# Mutating a minibinder against a pepper pentatricopeptide repeat protein

The target was a mitochondrial pentatricopeptide repeat-containing protein from Capsicum baccatum, possibly a single domain of it.

Target sequence: MHRTVMNRLCKSGHTQKALSLLRLMEQENTKPDVYKYNIVIDALCKDANLHAAINLMNEMKQKGIPPDVVTYSSLIDGLCKLGQCEKVRTLFFEMVNLNIYPNVNTFNILIDGLCKEMKVQDAEEVMKHMV

Starting binder: SEQEELEENYAQIIEIIEFDVAYHSDRVEKLVASGDDDEESEEIREELLEILEELEEHIKPVLKKVKKKGLSKRKERQLKKALKETKRLIKMLQ

Co-folded model of the target and the binder:
Amino acid sequence: MHRTVMNRLCKSGHTQKALSLLRLMEQENTKPDVYKYNIVIDALCKDANLHAAINLMNEMKQKGIPPDVVTYSSLIDGLCKLGQCEKVRTLFFEMVNLNIYPNVNTFNILIDGLCKEMKVQDAEEVMKHMV
Amino acid sequence: SEQEELEENYAQIIEIIEFDVAYHSDRVEKLVASGDDDEESEEIREELLEILEELEEHIKPVLKKVKKKGLSKRKERQLKKALKETKRLIKMLQ
Repeated sequence: MHRTVMNRLCKSGHTQKALSLLRLMEQENTKPDVYKYNIVIDALCKDANLHAAINLMNEMKQKGIPPDVVTYSSLIDGLCKLGQCEKVRTLFFEMVNLNIYPNVNTFNILIDGLCKEMKVQDAEEVMKHMV
Repeated sequence: SEQEELEENYAQIIEIIEFDVAYHSDRVEKLVASGDDDEESEEIREELLEILEELEEHIKPVLKKVKKKGLSKRKERQLKKALKETKRLIKMLQ
């Protein structure tokens, strides 16, 4: 029930209402699992609201709900799309430190993001050398 | 087995590290080869130095984990090479 409603809210661009539903579950003594957190975190990342997504992952940790590879992959993908590769490195090494290993999807996201950074940087270097 | 899965997981981790080091190696080599000393080149130099110093700090714990977990000596050599290259690049920018 809550999963379906949260998915529909995120698809319709009502990510803040999906977050509110997550909060309502907590008030009604329904503890959200990692899967429900991941739905909202992914939606926040796709909305380019990475600060809120990171804050929600930190909340998961504080509540004893450990983030998983899906959690990190959503954040890394969002950070890569916004060109924040320094934060991508931080999250990647945090995963390794926590023994949360990249899967094929995570690996592809990391490599694709770094390749896109190279292309943007190359273009900027050319423009800098033009008078 | 668990050891084989760990070997495969770290092979992927090391590949990502090697790719990141190679990317920044290319950036450093191009910056140094240009010989430019204007304000924009100096900003890029400081950015690269900060990135590489941080990368060095991240690679060291991974190397320690590879040694502690008894992973292959090939992986240990790969990480030592990545760390050595990172240090070389830092020196080039100083």

Every structure and outcome here came from computational prediction, and no binding was measured.

## 1. Position 9

The first variant changed N to L at position 9, where the binder's first helix rested against the target's loop residue Y101.

Predicted binding went down sharply. The variant could not be placed reliably on the target, so the starting design remained the current lead. There may have been too little room beside Y101 for leucine.

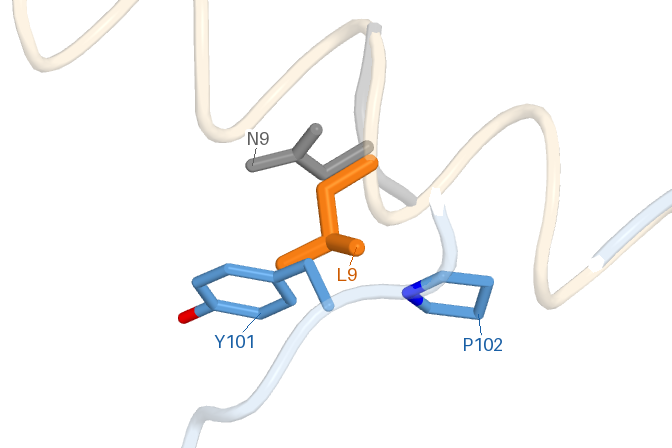
N to L at position 9, overlaid on the earlier design's pose near Y101 and P102, with the old side chain gray, the new one orange and target residues blue. In every panel, a dashed line is a polar contact in that particular model; only those that persist from model to model count as bonds in the text.

## 2. Positions 51 and 69

Two mutations fell in the binder's second helix: I to L at position 51 and K to F at position 69. I51 had grazed the target's R89, and K69 its N99 and Y101.

Relative to the current lead, the pair was predicted to favor complex formation, and both were carried forward. L51 lay against the target's E86, while F69 stayed as peripheral as the lysine. Leucine's shape may have reached the surface better, but neither mutation was tested alone.

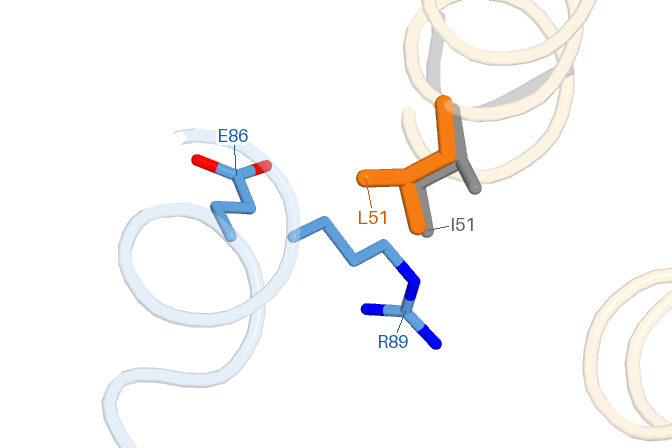
I to L at position 51, with the target's E86 and R89.

## 3. Positions 30 and 51

This variant combined K to A at position 30 with L back to I at position 51. K30 had no lasting hold on the target, and L51 touched its E86.

The computed verdict on binding was strongly unfavorable, and the current lead stood. Neither new residue engaged the target consistently. Losing the E86 contact may have mattered, as may removing a positive charge near the target's acidic D122.

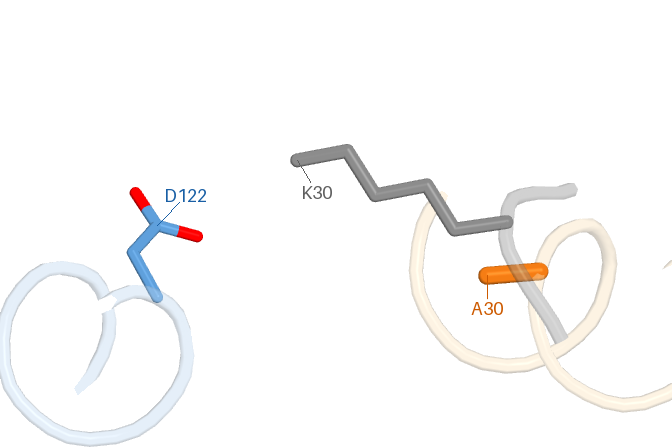
K to A at position 30, with the target's D122.

## 4. Position 58

The mutation was H to I at position 58, where the binder's second helix met the target's F93.

This substitution within the binding region heavily disfavored modelled binding and was dropped. No dependable complex emerged. A flat histidine ring may suit F93 in a way that branched isoleucine cannot, so hydrophobicity alone seemed insufficient.

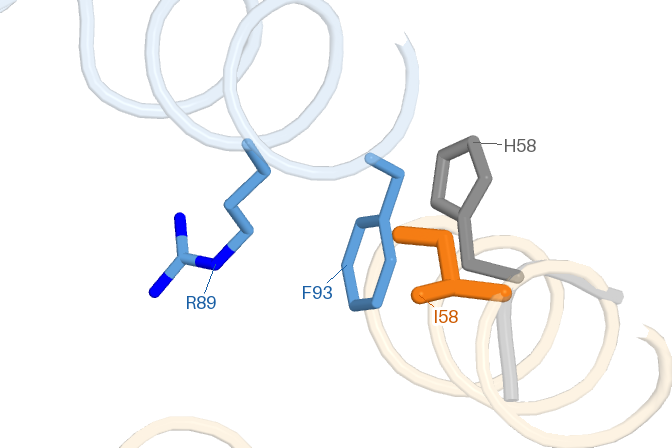
H to I at position 58, overlaid on the earlier design's pose beside the target's R89 and F93.

## 5. Positions 16 and 38

Here the mutations were I to V at position 16 and D to E at position 38. I16 sat among the target's F92, F107 and L110, while D38 lay in a binder loop without regular target contact.

With both introduced, predicted binding was essentially unchanged, and neither was kept. V16 preserved the hydrophobic contacts and also met the target's I111, while E38 remained uninvolved. Valine, a smaller nonpolar relative of isoleucine, apparently fitted the same patch.

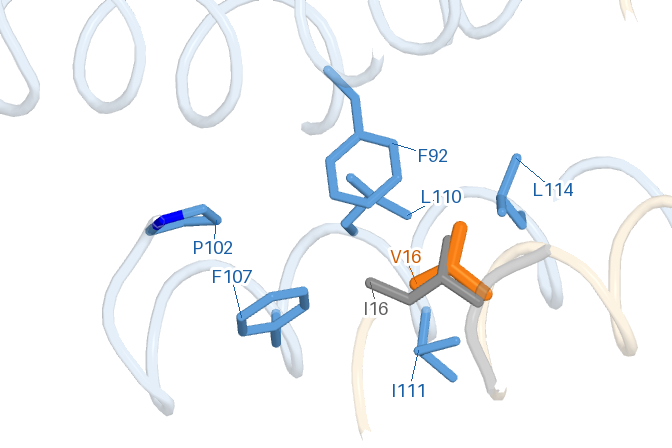
I to V at position 16, with the target's F92, P102, F107, L110, I111 and L114.

## 6. Positions 10 and 12

The variant carried Y to Q at position 10 and Q to L at position 12. Y10 leaned on the target's Y101, and Q12 skimmed its P102, N103, V104 and F107.

The changes seemed to hurt predicted binding badly and were discarded. The binder's placement became uncertain. Losing the aromatic partner of Y101 was a plausible cause, though L12 could have contributed.

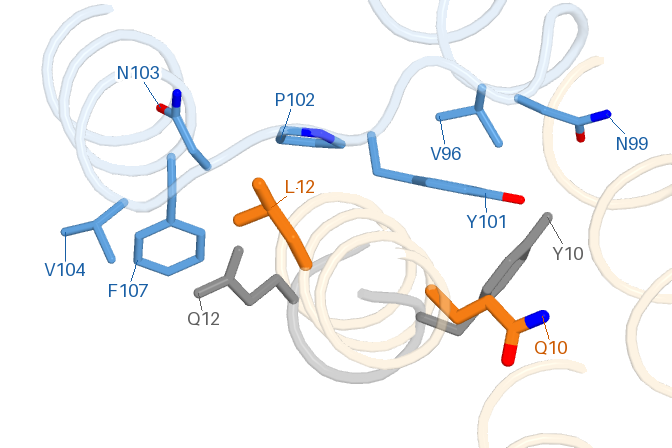
Y to Q at position 10 and Q to L at position 12, overlaid on the earlier design's pose near target residues including Y101, P102 and F107.

## 7. Positions 9 and 19

N to Q at position 9 came with F to E at position 19. N9 adjoined the target's Y101, and F19 covered its I111, L114, C115 and M118.

Predicted binding fell steeply, leaving the current lead in place. There was no trustworthy complex to inspect. Burying a charge against a nonpolar patch is usually costly, and the longer Q9 might also have crowded the target's loop.

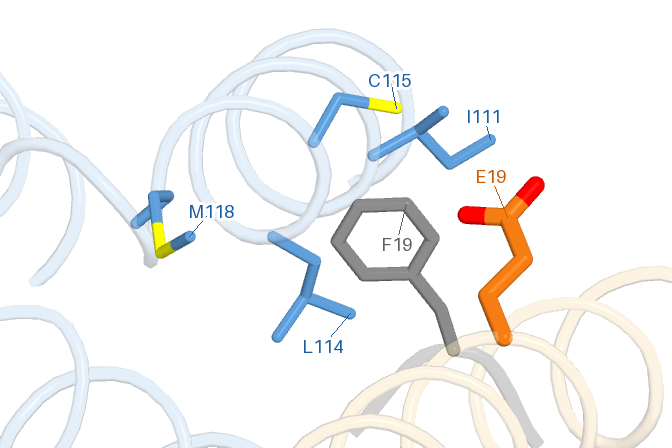
F to E at position 19, with the target's I111, L114, C115 and M118.

## 8. Positions 23, 26 and 29

The binder's first helix received Y to V at position 23, D to R at position 26 and E to Y at position 29. Y23 touched the target's E117 and M118, while the other two had no persistent partners.

Against the current lead, the combination was predicted to favor complex formation, and this variant took over. V23 kept the M118 contact, R26 formed a salt bridge with the target's D122, and Y29 stayed uninvolved. The binder's I13 lost touch with the target's F92. Replacing negative charges near an acidic surface probably helped, though no mutation was isolated.

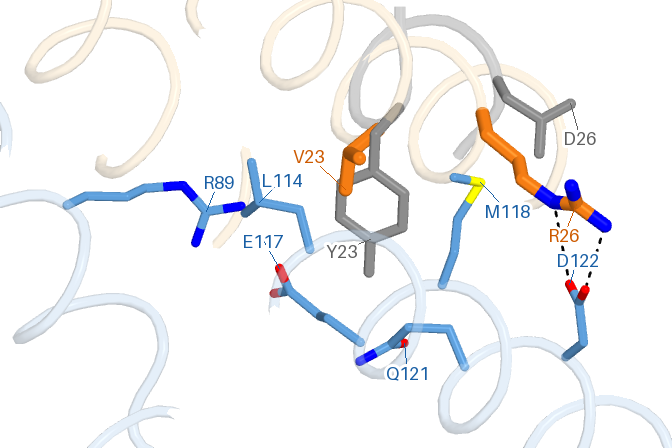
Y to V at position 23 and D to R at position 26, with target residues including E117, M118 and D122.

## 9. Position 51

The single mutation was L to K at position 51, where the binder's leucine lay against the target's E86.

The predicted effect on binding was favorable, and K51 joined the current lead. Lysine kept the contact and added a salt bridge to E86. Its hydrocarbon stem probably stood in for leucine while its tip supplied a complementary charge.

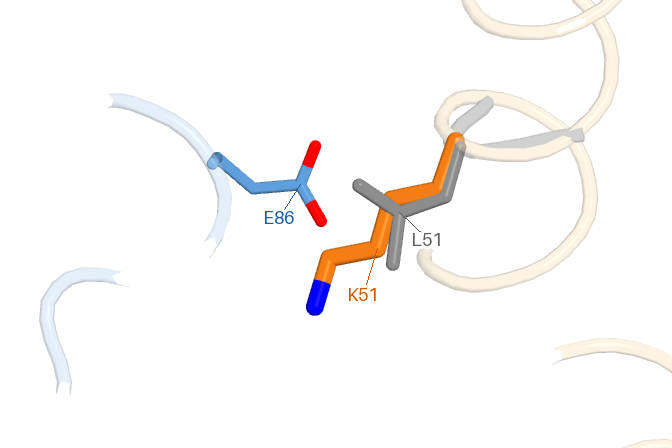
L to K at position 51, with the target's E86.

## 10. Positions 16, 20 and 65

This variant combined I to L at position 16, D to F at position 20 and K to I at position 65. I16 contacted the target's F92, F107 and L110. D20 touched its L114 and formed a salt bridge with R89. K65 hydrogen-bonded to the target's N99 and to the backbone of V96 and N97.

These interface mutations strongly disfavored computed binding, and none was retained. The prediction settled on no reliable arrangement. Nonpolar residues at 20 and 65 could not reproduce the polar bonds, a likely cost, although L16 may also have fitted poorly.

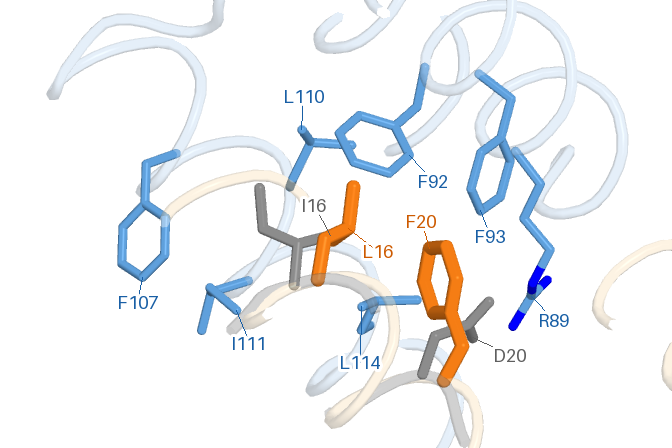
I to L at position 16 and D to F at position 20, overlaid on the earlier design's pose near target residues including R89, F92 and L114.

## 11. Positions 16 and 19

The mutations were I to Y at position 16 and F to Y at position 19. I16 met the target's F92, F107 and L110, and F19 its I111, L114, C115 and M118.

Introducing them weakened predicted binding, so the current lead stayed. Y16 additionally reached the target's F93 and L114, but Y19 lost C115 and M118. Elsewhere, the binder's H24 gained a hydrogen bond to the target's E117, while its I13, E15 and D20 lost close contact with P102, F107 and R89, respectively. The bulkier rings may have shifted the helix.

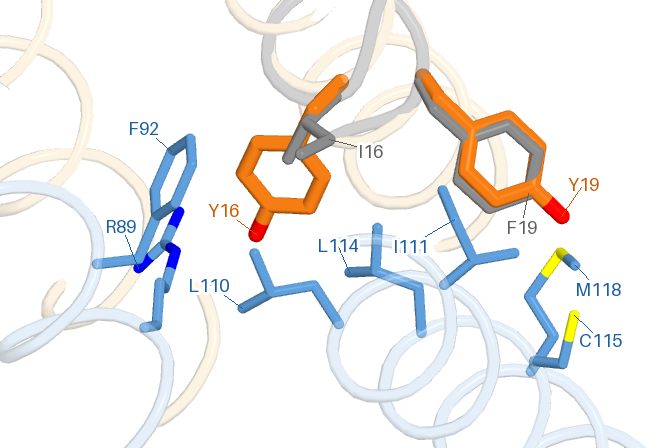
I to Y at position 16 and F to Y at position 19, with target residues including F92, L110, L114 and M118.

## 12. Positions 19, 51 and 69

Here F to L at position 19 accompanied K to I at position 51 and F to K at position 69. F19 spanned the target's patch from I111 to M118, K51 paired with its E86, and F69 brushed its N99 and Y101.

The changes appeared to hurt modelled binding and were set aside. On the target, L19 reached only L114, I51 merely grazed R89, and K69 remained marginal. Reduced hydrophobic coverage and the missing salt bridge were both plausible costs.

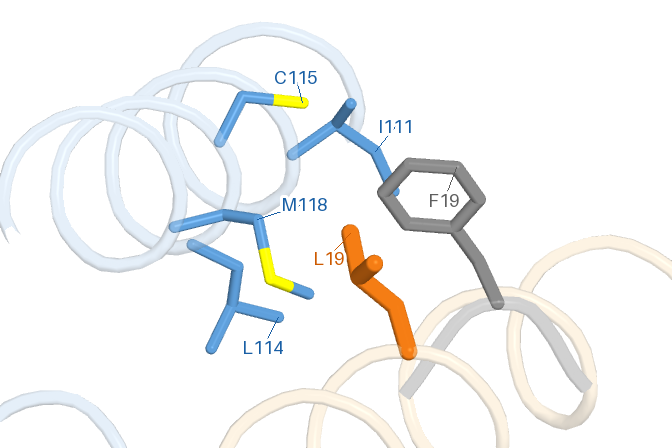
F to L at position 19, with the target's I111, L114, C115 and M118.

## 13. Positions 17 and 54

I to V at position 17 was paired with E to L at position 54. I17 rested on the target's F93, and E54 sat near the similarly charged E86 of the target.

Predicted binding stayed about level, and the current lead was kept. V17 still met F93, while L54 only brushed E86. Removing the apparent repulsion brought no net gain, perhaps because the binder's K51 already offset it.

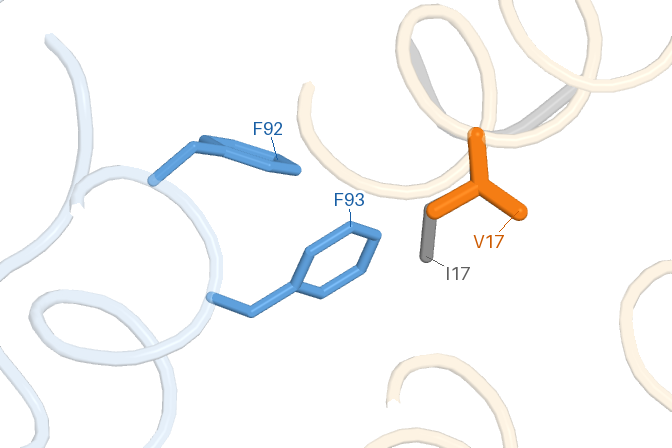
I to V at position 17, with the target's F92 and F93.

## 14. Positions 10 and 19

The variant had Y to E at position 10 and F to L at position 19. Y10 contacted the target's Y101, and F19 its I111, L114, C115 and M118.

Compared with the current lead, it was predicted to disfavor complex formation greatly and was dropped. E10 disengaged, and L19 held only the target's L114. The binder's I13 slipped from the target's Y101 and P102 toward F107, and its N9 gained a hydrogen bond to the P102 backbone. Removing both aromatic rings probably unseated the helix.

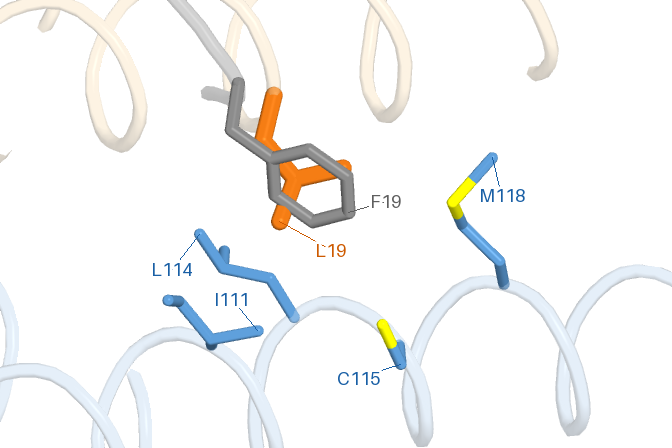
F to L at position 19, alongside the target's I111, L114, C115 and M118.

## 15. Position 69

The mutation was F to T at position 69, where the binder lightly touched the target's N99 and Y101.

The computed effect on binding was neutral, and F69 stayed. T69 made no lasting contact, while the binder's I17 picked up the target's F92. The ring thus seemed dispensable, pointing to position 51 as the likelier source of the gain in variant 2.

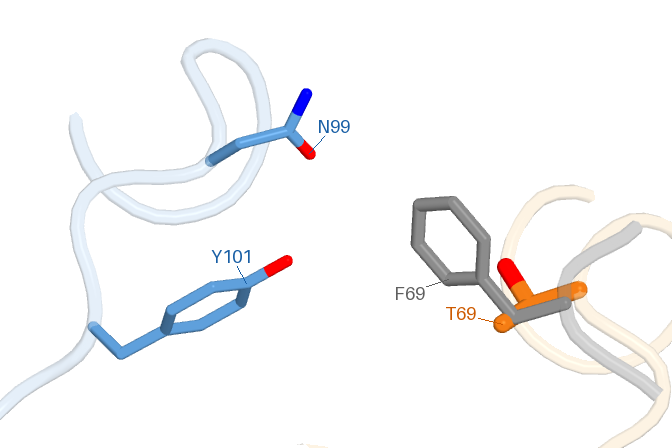
F to T at position 69, with the target's N99 and Y101.

## 16. Positions 9, 30 and 44

This variant brought together N to A at position 9, K to L at position 30 and I to L at position 44. N9 touched the target's Y101, K30 by now formed salt bridges with its D122 and E125, and I44 had no regular target partner.

The set had a neutral influence on predicted binding and was not adopted. A9 retained Y101, L30 lay against E125, and L44 remained uninvolved. Alanine's fit was consistent with limited room at position 9. The K30 salt bridges seemed expendable, perhaps because the binder's R26 could also pair with D122.

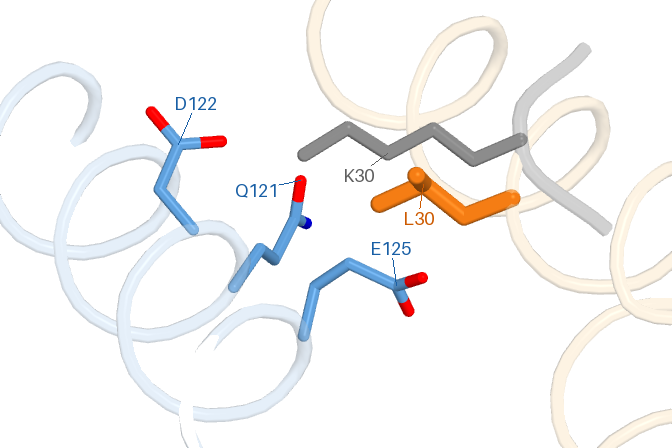
K to L at position 30, with the target's Q121, D122 and E125.

## 17. Positions 16 and 51

I to T at position 16 came with K to Y at position 51. I16 nestled against the target's F92, F107 and L110, and K51 formed a salt bridge with its E86.

With these mutations, predicted binding was greatly weakened, and the current lead stood. T16 kept the same neighbors, while Y51 left E86 for the target's R89, making a hydrogen bond involving the backbone. The binder's E54 gained a salt bridge to R89, but its I13 lost the target's Y101 and its E15 lost F107. A hydroxyl in the hydrophobic patch and the loss of the E86 pairing may both have been costly.

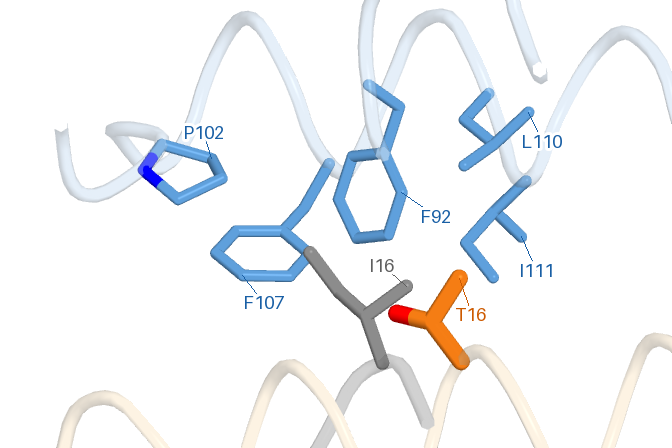
I to T at position 16, with the target's F92, P102, F107, L110 and I111.

## The final design and what the target favors

Variant 9 was the best overall, with a confidently modelled interface and far better predicted binding than the start. It carried V23, R26, Y29, K51 and F69.

Final binder: SEQEELEENYAQIIEIIEFDVAVHSRRVYKLVASGDDDEESEEIREELLEKLEELEEHIKPVLKKVKKFGLSKRKERQLKKALKETKRLIKMLQ

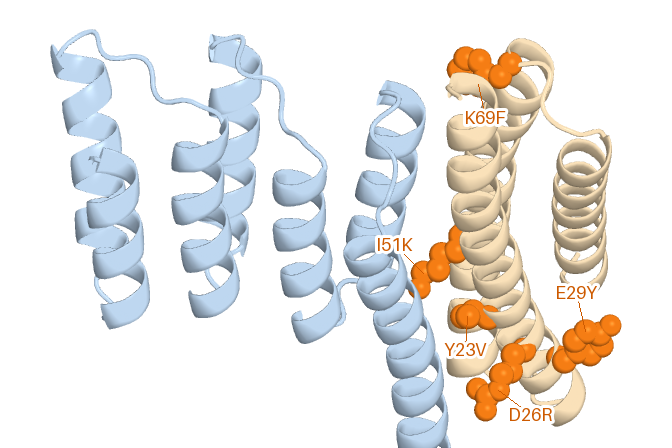
The final complex, with the target pale blue, the binder pale orange and side chains that differ from the start as orange spheres.

The predictions favored a closely fitted nonpolar center. At binder position 16, isoleucine or valine suited the target's F92, F107 and L110, and at 19, phenylalanine best covered I111, L114, C115 and M118. Every variant with another residue at these positions fared worse, though always alongside other mutations. The target's F93 was met by the binder's I17, L55, H58 and V62, with valine tolerated at 17 but not isoleucine at 58.

Around the target's Y101, which also touched the binder's L6 and I13, the predictions favored a small residue at position 9 and tyrosine at 10.

Complementary charges bordered this center. Lysine at binder position 51, facing the target's E86, had the clearest support. The best design also paired its R26 with the target's D122 and its D20 with R89, and used K65 to hydrogen-bond to the target's V96, N97 and N99, although these were only tested in combinations. Binder positions 54 and 69 appeared more permissive.

The predictions argued against crowding position 9, putting polar groups into the hydrophobic center, shrinking the aromatic side chains at 10 and 19, and trading the polar bonds at 20 and 65 for nonpolar bulk.